Client: My target is a UspA domain-containing protein from Pseudomonadota, with this sequence: MYSRIGVPVDLAHTDTLEKAIESAAVLARAFAAPIELVAVTSPSPSEVARDPHAFGEKLAAYAAELSRRHGVRFTAHARVCDDPTVALDRTLFEAFHELGVDLLVVASHVPGVREYVFSSNAGWLASHTDLSVLVVR

The starting design is an 84-residue minibinder: SNEELGVETESLSVKRVNGRPVLVVRFRMKKSGMEYVLYHLISEEVAKNPSKMRIEFRRKERYVAVFVRSPEGEKLLALLPLND

Folding the sequences together gives this model.
């Protein structure tokens, strides 16, 4: 059975996450497992937040809203990446591994999601954990 | 039966990612049109005889339970909403 569910979050486009979040909430309830939201930001200002601290506060507010809405525990985990164009997938995998996630629920079709799971770093993830991935379209 | 549950299995395959065998199941909920792809690591022993694996769908209240059955036993992989 799954013990801990991970969901990668794009705070700039939370409307695209709805189906994946709903699916994760169903699974979390069935397995009595918490949901770990991971979102990655840079040190530079963005449309989402001026700095990583403000980014983390927004992710925590999102997690709290989802927890109330779905009746399961969502916990926020913001990570900072100096150059997301080259290290986004590694930063996500390291965070989910540190959190002990055994099921990823991802919003996406094949290209971007496959890079998070089955990129050149996917062998690293497969060698460290027994991980399942559910892609929700 | 899968027809009663409104679930359509589009494909079932085993592929290798960095040498590790991964079960890949693509399926669709007929009424909602929701599409899912499940990736699950399997043992080398199970991967040697993929014809001995079956994906089973069972109703559990408002959900479809997704199981894999192999000679190593039965494992629940997912619960999916039945969107009527």
């Amino acid at each position: 059975m799954y013990s801990r569910i991970g969901v990668p979050v794009d705070l700039a486009h939370t409307d695209t996450l709805e189906k994946a979040i709903e699916s994760a909430a169903v699974l979390a309830r069935a397995f009595a497992a918490p949901i770990e939201l991971v979102a990655v930001t840079s040190p530079s200002p963005s449309e989402v937040a001026r700095d990583p601290h403000a980014f983390g506060e927004k992710l925590a507010a999102y997690a709290a809203e989802l927890s109330r809405r779905h009746g399961v525990r969502f916990t926020a985990h913001a990570r900072v990446c100096d150059d997301p164009t080259v290290a986004l997938d590694r930063t996500l995998f390291e965070a989910f591994h540190e959190l002990g996630v055994d099921l990823l629920v991802v919003a996406s079709h094949v290209p971007g999601v496959r890079e998070y799971v089955f990129s050149s770093n996917a062998g690293w993830l497969a060698s460290h954990t027994d991980l399942s991935v559910l892609v929700v379209r | 039966s899968n027809e009663e549950l409104g679930v359509e299995t589009e494909s079932l395959s085993v592929k290798r990612v960095n040498g590790r065998p991964v079960l890949v199941v693509r399926f669709r909920m007929k009424k909602s049109g929701m599409e899912y792809v499940l990736y699950h690591l399997i043992s080398e022993e199970v991967a040697k005889n993929p014809s001995k694996m079956r994906i089973e769908f069972r109703r559990k209240e408002r959900y479809v339970a997704v199981f894999v059955r192999s000679p190593e036993g039965e494992k629940l992989l997912a619960l999916l909403p039945l969107n009527d």

How does it sit on the target?

Consultant: The structures are models, and the effects on binding are estimates that no experiment has tested. The binder's third strand pairs with a target strand, with E35, V37 and Y39 making backbone hydrogen bonds to target R137, V135 and V133. Binder Y36 and L38 rest on target L134, and Y39 meets target F118. Further along the binder, Y63, L76 and L79 touch a target helix at V26, F31 and A30.

Client: What does the first step, A78P in a binder loop, do?

Consultant: Predicted affinity rises. Alanine only grazes target L27, whereas proline nestles against target Y2, L27 and L103. Its ring probably fills this hydrophobic patch better and may stiffen the loop. Binder Y36 also gains a hydrogen bond to target S23, although binder L77 loses one to target Y2. A78P is carried forward.

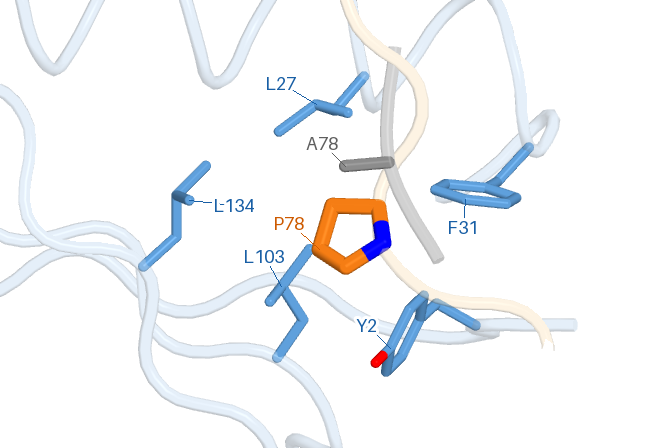
A78P beside target Y2, L27, F31, L103 and L134, with the old side chain gray, the new one orange and target residues blue. In every panel, a dashed line is a polar contact in that particular model; some don't hold up in repeat predictions, and the text doesn't count them.

Client: What about T9V, on the first strand?

Consultant: Predicted binding is about the same. Neither threonine nor valine keeps a contact with the target, which may be why trading a hydroxyl for a methyl matters little. T9 stays.

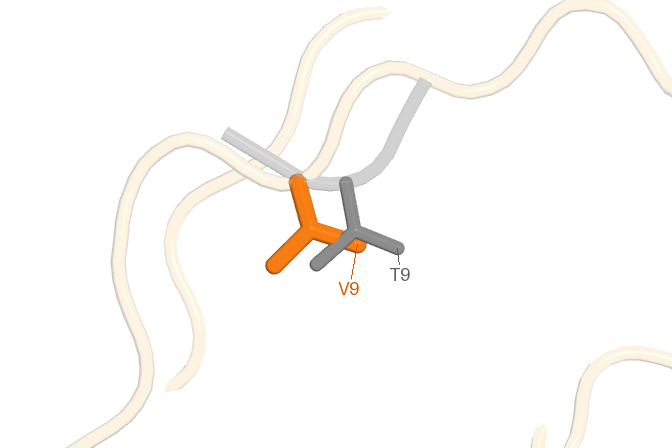
T9V, with no target residue near enough to be drawn.

Client: And Y39E with H40S, on the third strand?

Consultant: Predicted affinity falls sharply, and both are dropped. Glutamate keeps the backbone bond and forms a salt bridge with target R114, but loses tyrosine's packing against target V133 and V135. Serine retains histidine's hydrogen bond to target S132, but not the one to D130. The salt bridge seems a poor exchange for the lost contacts, though either substitution could be responsible.

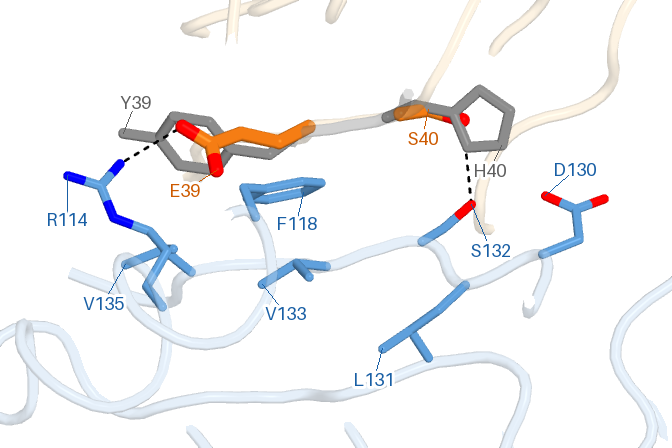
Y39E and H40S with target R114, F118, D130, S132, V133 and V135.

Client: How does L82P, near the binder's C-terminus, fare?

Consultant: The modelled interface improves, so L82P joins the best design so far. Neither residue has a lasting target contact, but the binder shifts: its F27 reaches target L134, and its R62 meets target A30 and hydrogen bonds to the backbone of target R29. Proline may act indirectly, by restricting the loop's shape.

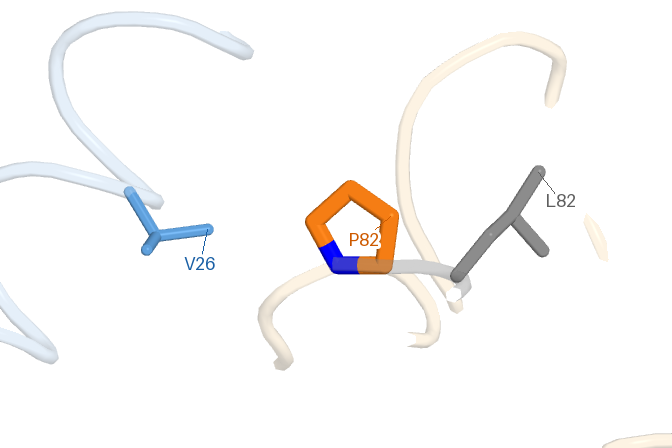
L82P with target V26.

Client: What happens with L41F, on the third strand?

Consultant: Predicted binding is weaker, so leucine remains. It only brushes target A126 and T129, while phenylalanine sits against A126. Elsewhere, binder Y36 and R62 lose their packing with target S23 and A30. Accommodating the larger ring may cost more than its contact returns.

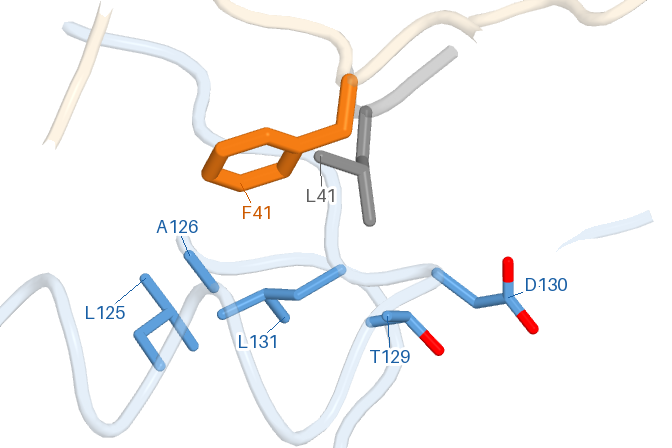
L41F among target L125, A126, T129, D130 and L131.

Client: And L80E, in the C-terminal loop?

Consultant: This variant is less likely to bind, by the model, and is set aside. Leucine lightly touches target L27, while glutamate finds no stable partner. The binder shifts, and its R62 loses target R29 and A30. A charge probably sits poorly near this hydrophobic surface.

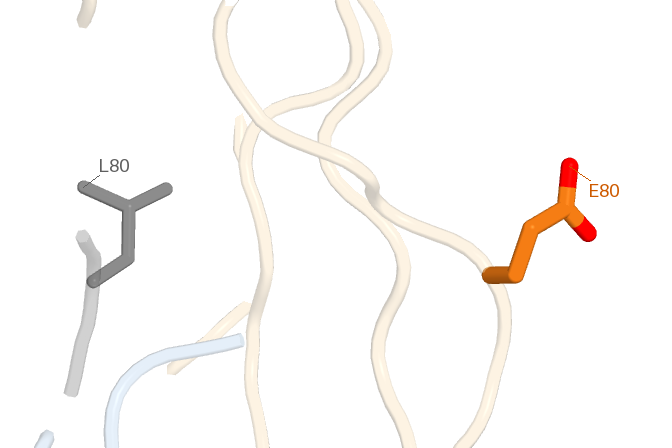
L80E, with the old binder laid onto the new pose and no target residue close enough to draw.

Client: What comes of Y36E and Y39E together?

Consultant: Predicted affinity is far lower, and neither is kept. Binder Y36 had covered target S23, L134 and V136, and binder Y39 had covered target V117, F118 and V135. The variant cannot be placed reliably on the target, so its contacts are unknown. Replacing both rings with charges plausibly strips the paired strands of their hydrophobic support.

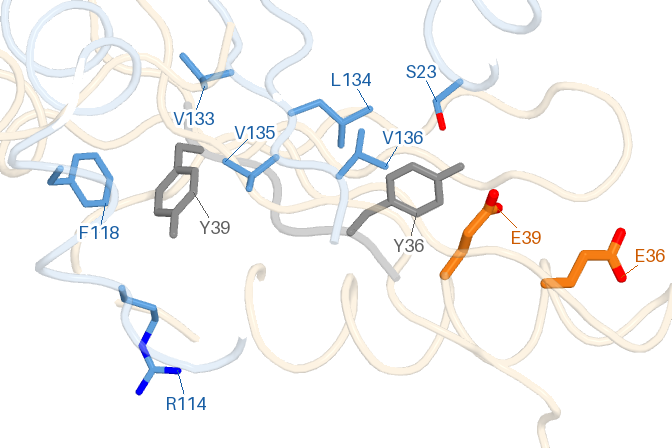
Y36E and Y39E laid onto the earlier design's pose, with target S23, R114, F118 and V133 through V136.

Client: What does R26A do on the second strand?

Consultant: Predicted affinity hardly moves. Alanine removes a positive charge close to target R137 and makes no lasting contact itself. Any repulsion between the arginines seems mild, perhaps because water screens it. The binder keeps R26.

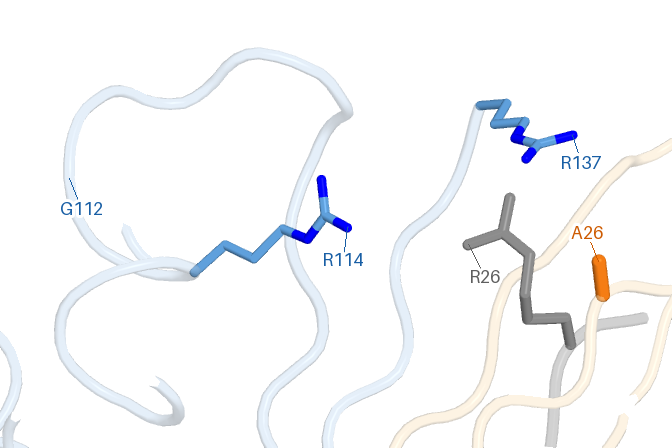
R26A with target G112, R114 and R137.

Client: How about F27W on the second strand, with P78D?

Consultant: The modelled interface comes out about even, and neither is adopted. Tryptophan only skims target L134, where phenylalanine had packed, and aspartate loosens proline's contact with target Y2 and F31. The binder shifts, bringing its V17 and R20 to target L125 and its Y63 to target V26, which may offset the losses.

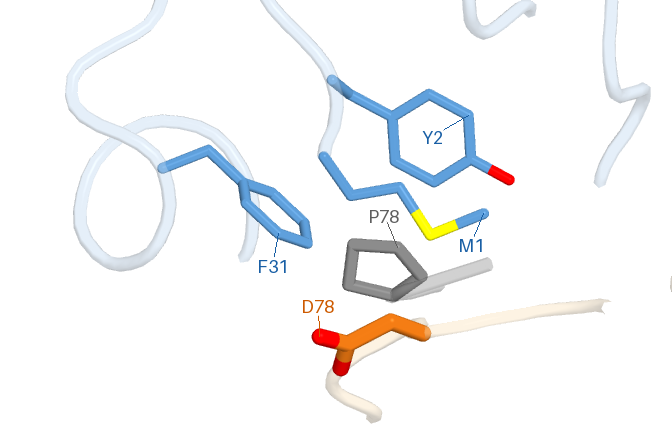
P78D with target M1, Y2 and F31.

Client: Back at binder position 41, what about L41Q?

Consultant: Predicted binding is essentially unchanged, so L41 stays. Glutamine lies against target L125, replacing leucine's faint contacts with target A126 and T129. Given the phenylalanine result, this site seems to accept a flexible polar chain more readily than a bulky ring.

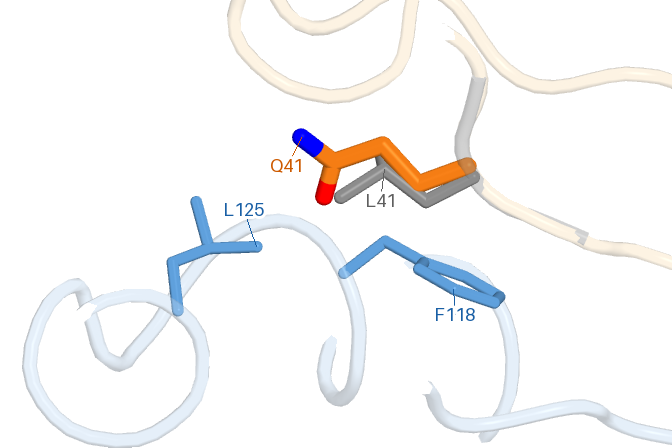
L41Q with target F118 and L125, the old binder laid onto the new pose.

Client: And the step pairing V68L, on the fifth strand, with L79P in the loop?

Consultant: Predicted affinity is higher, and both are carried forward. Binder L79 had only glanced off target L27, but proline fits against target Y2, L27 and F31. Its neighbours adjust, with P78 reaching target L103 and S132, and L80 reaching target L134. Binder position 68 has no steady contact either way, so proline is the likelier contributor, though the pair cannot be separated.

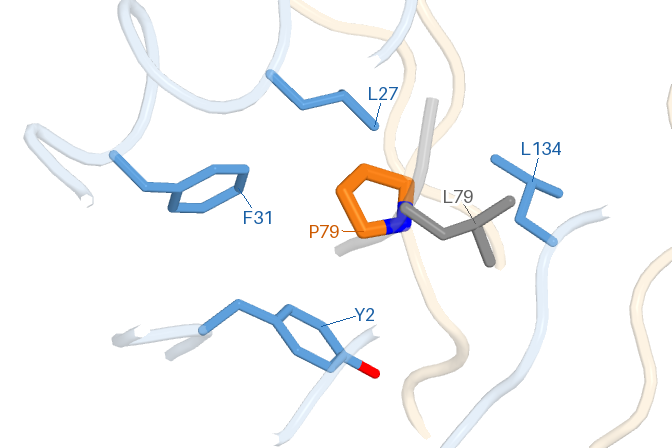
L79P with target Y2, L27, F31 and L134.

Client: What does L80W do in that loop?

Consultant: The modelled interface deteriorates badly, so L80 is retained. Leucine now rests on target L134, while tryptophan holds no target contact, and binder P81 also loses target S23. The indole is probably too large for the space leucine occupies.

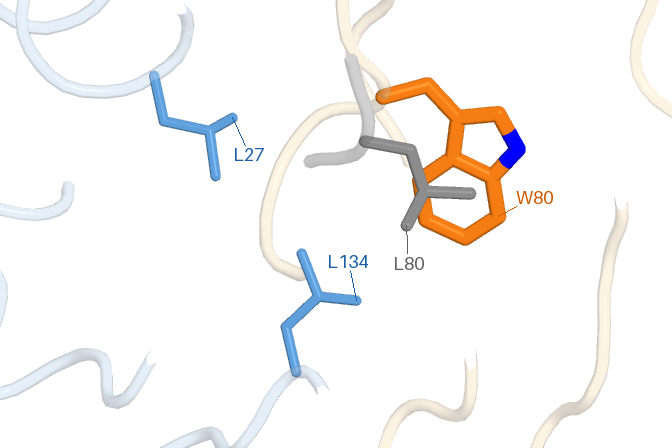
L80W with target L27 and L134.

Client: What about R20Y and E35R, on the second and third strands?

Consultant: Predicted affinity falls, and the pair is discarded. Tyrosine touches target L125 but gives up arginine's packing and hydrogen bond at target A126. Binder R35 keeps the backbone pairing with target R137, yet brings a like charge beside it. Either change could account for the decline.

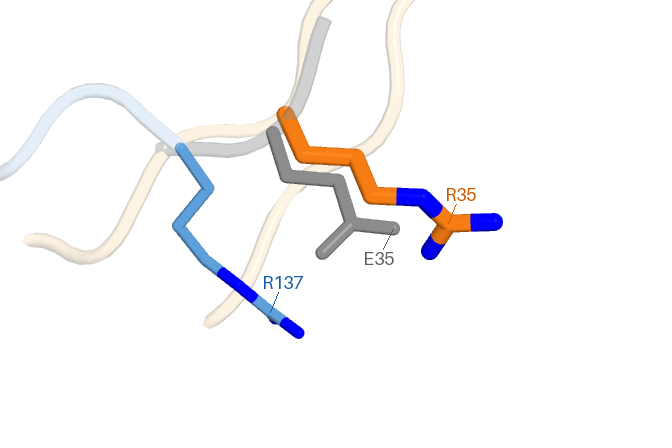
E35R with target R137.

Client: And V37L on the third strand, with P81G in the loop?

Consultant: Predicted binding is much weaker, so neither stays. Leucine preserves the backbone bond to target V135 but loses valine's packing against target R137. Proline had lain along target S23, V26 and L27, whereas glycine scarcely reaches V26, and binder L80 comes off target L134. A slacker loop is a plausible cause, though V37L may share the cost.

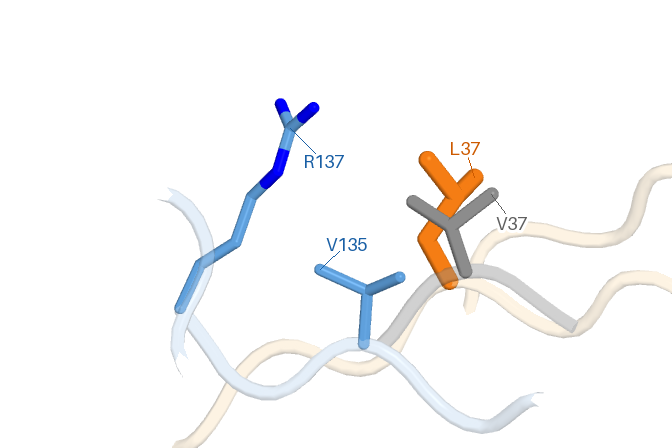
V37L with target V135 and R137.

Client: How does Y39E fare alongside the loop substitution R62I?

Consultant: By the model, this variant is far less likely to bind, and it is dropped. Glutamate keeps the backbone bond and target F118, but loses packing with target V117, V133 and V135. Isoleucine still touches target A30 but cannot make arginine's hydrogen bond to target R29. Every variant containing Y39E suffers heavily, which suggests the tyrosine matters, although it never changes alone.

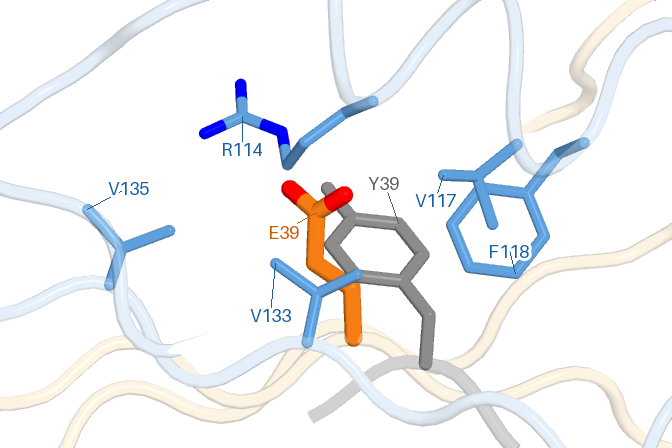
Y39E with target R114, V117, F118, V133 and V135.

Client: What about Y63L and A65Q, on the fifth strand?

Consultant: Predicted binding is stronger, and both enter the best design so far. Leucine contacts target L27 and A30, where tyrosine contacted A30 and F31, so a smaller aliphatic group may suit this helix. Binder position 65 makes no lasting contact before or after. Some contacts elsewhere disappear, so the gain is only partly explained and cannot be assigned to either substitution.

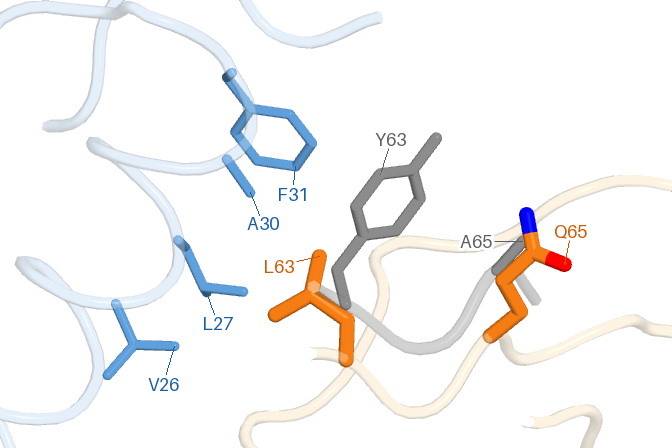
Y63L and A65Q with target V26, L27, A30 and F31.

Client: And V17A, on the first strand?

Consultant: Predicted affinity holds roughly level, and V17 stays. Alanine keeps valine's contact with target F118 but loses target S119 and L125, while binder Y39 regains target V117. The lost contacts seem to be minor or compensated.

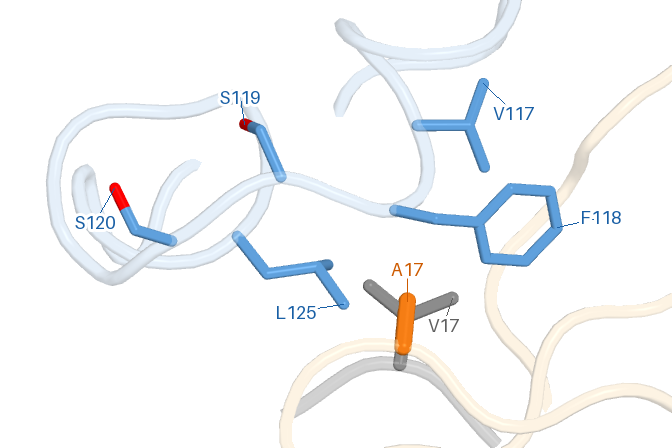
V17A with target V117, F118, S119, S120 and L125.

Client: Which design is best overall?

Consultant: The one carrying Y63L, A65Q, V68L, A78P, L79P and L82P. Its predicted affinity is far higher than the starting design's, and its interface is modelled with confidence. Its sequence is: SNEELGVETESLSVKRVNGRPVLVVRFRMKKSGMEYVLYHLISEEVAKNPSKMRIEFRRKERLVQVFLRSPEGEKLLPPLPPND

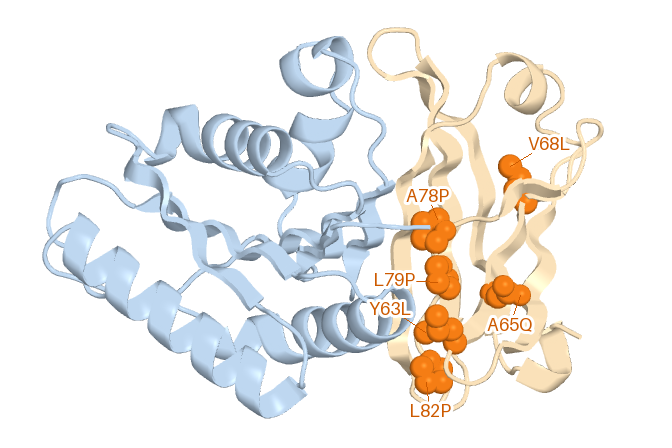
The whole final complex, with the target pale blue, the binder pale orange and side chains that differ from the start as orange spheres.

Client: So what does this target want from a binder?

Consultant: The predictions favor a strand that pairs with target V133, V135 and R137 through binder positions 39, 37 and 35, supported by hydrophobic side chains. Tyrosine suits position 36, over target L134 and V136, and position 39, against target F118, V133 and V135.

They also favor a compact, proline-rich loop. Binder P78 and P79 cover target Y2, L103 and F31, L80 rests on target L134, P81 lies along the target helix, and P82 seems to help indirectly. Leucine at binder position 63 fits that same helix. Binder positions 9, 17 and 26 tolerate the substitutions tried.

The models argue against glutamate or tryptophan at binder position 80 and phenylalanine at 41. From paired substitutions only, they also caution against glutamate at 36 or 39, glycine at 81 with leucine at 37, and tyrosine at 20 with arginine at 35.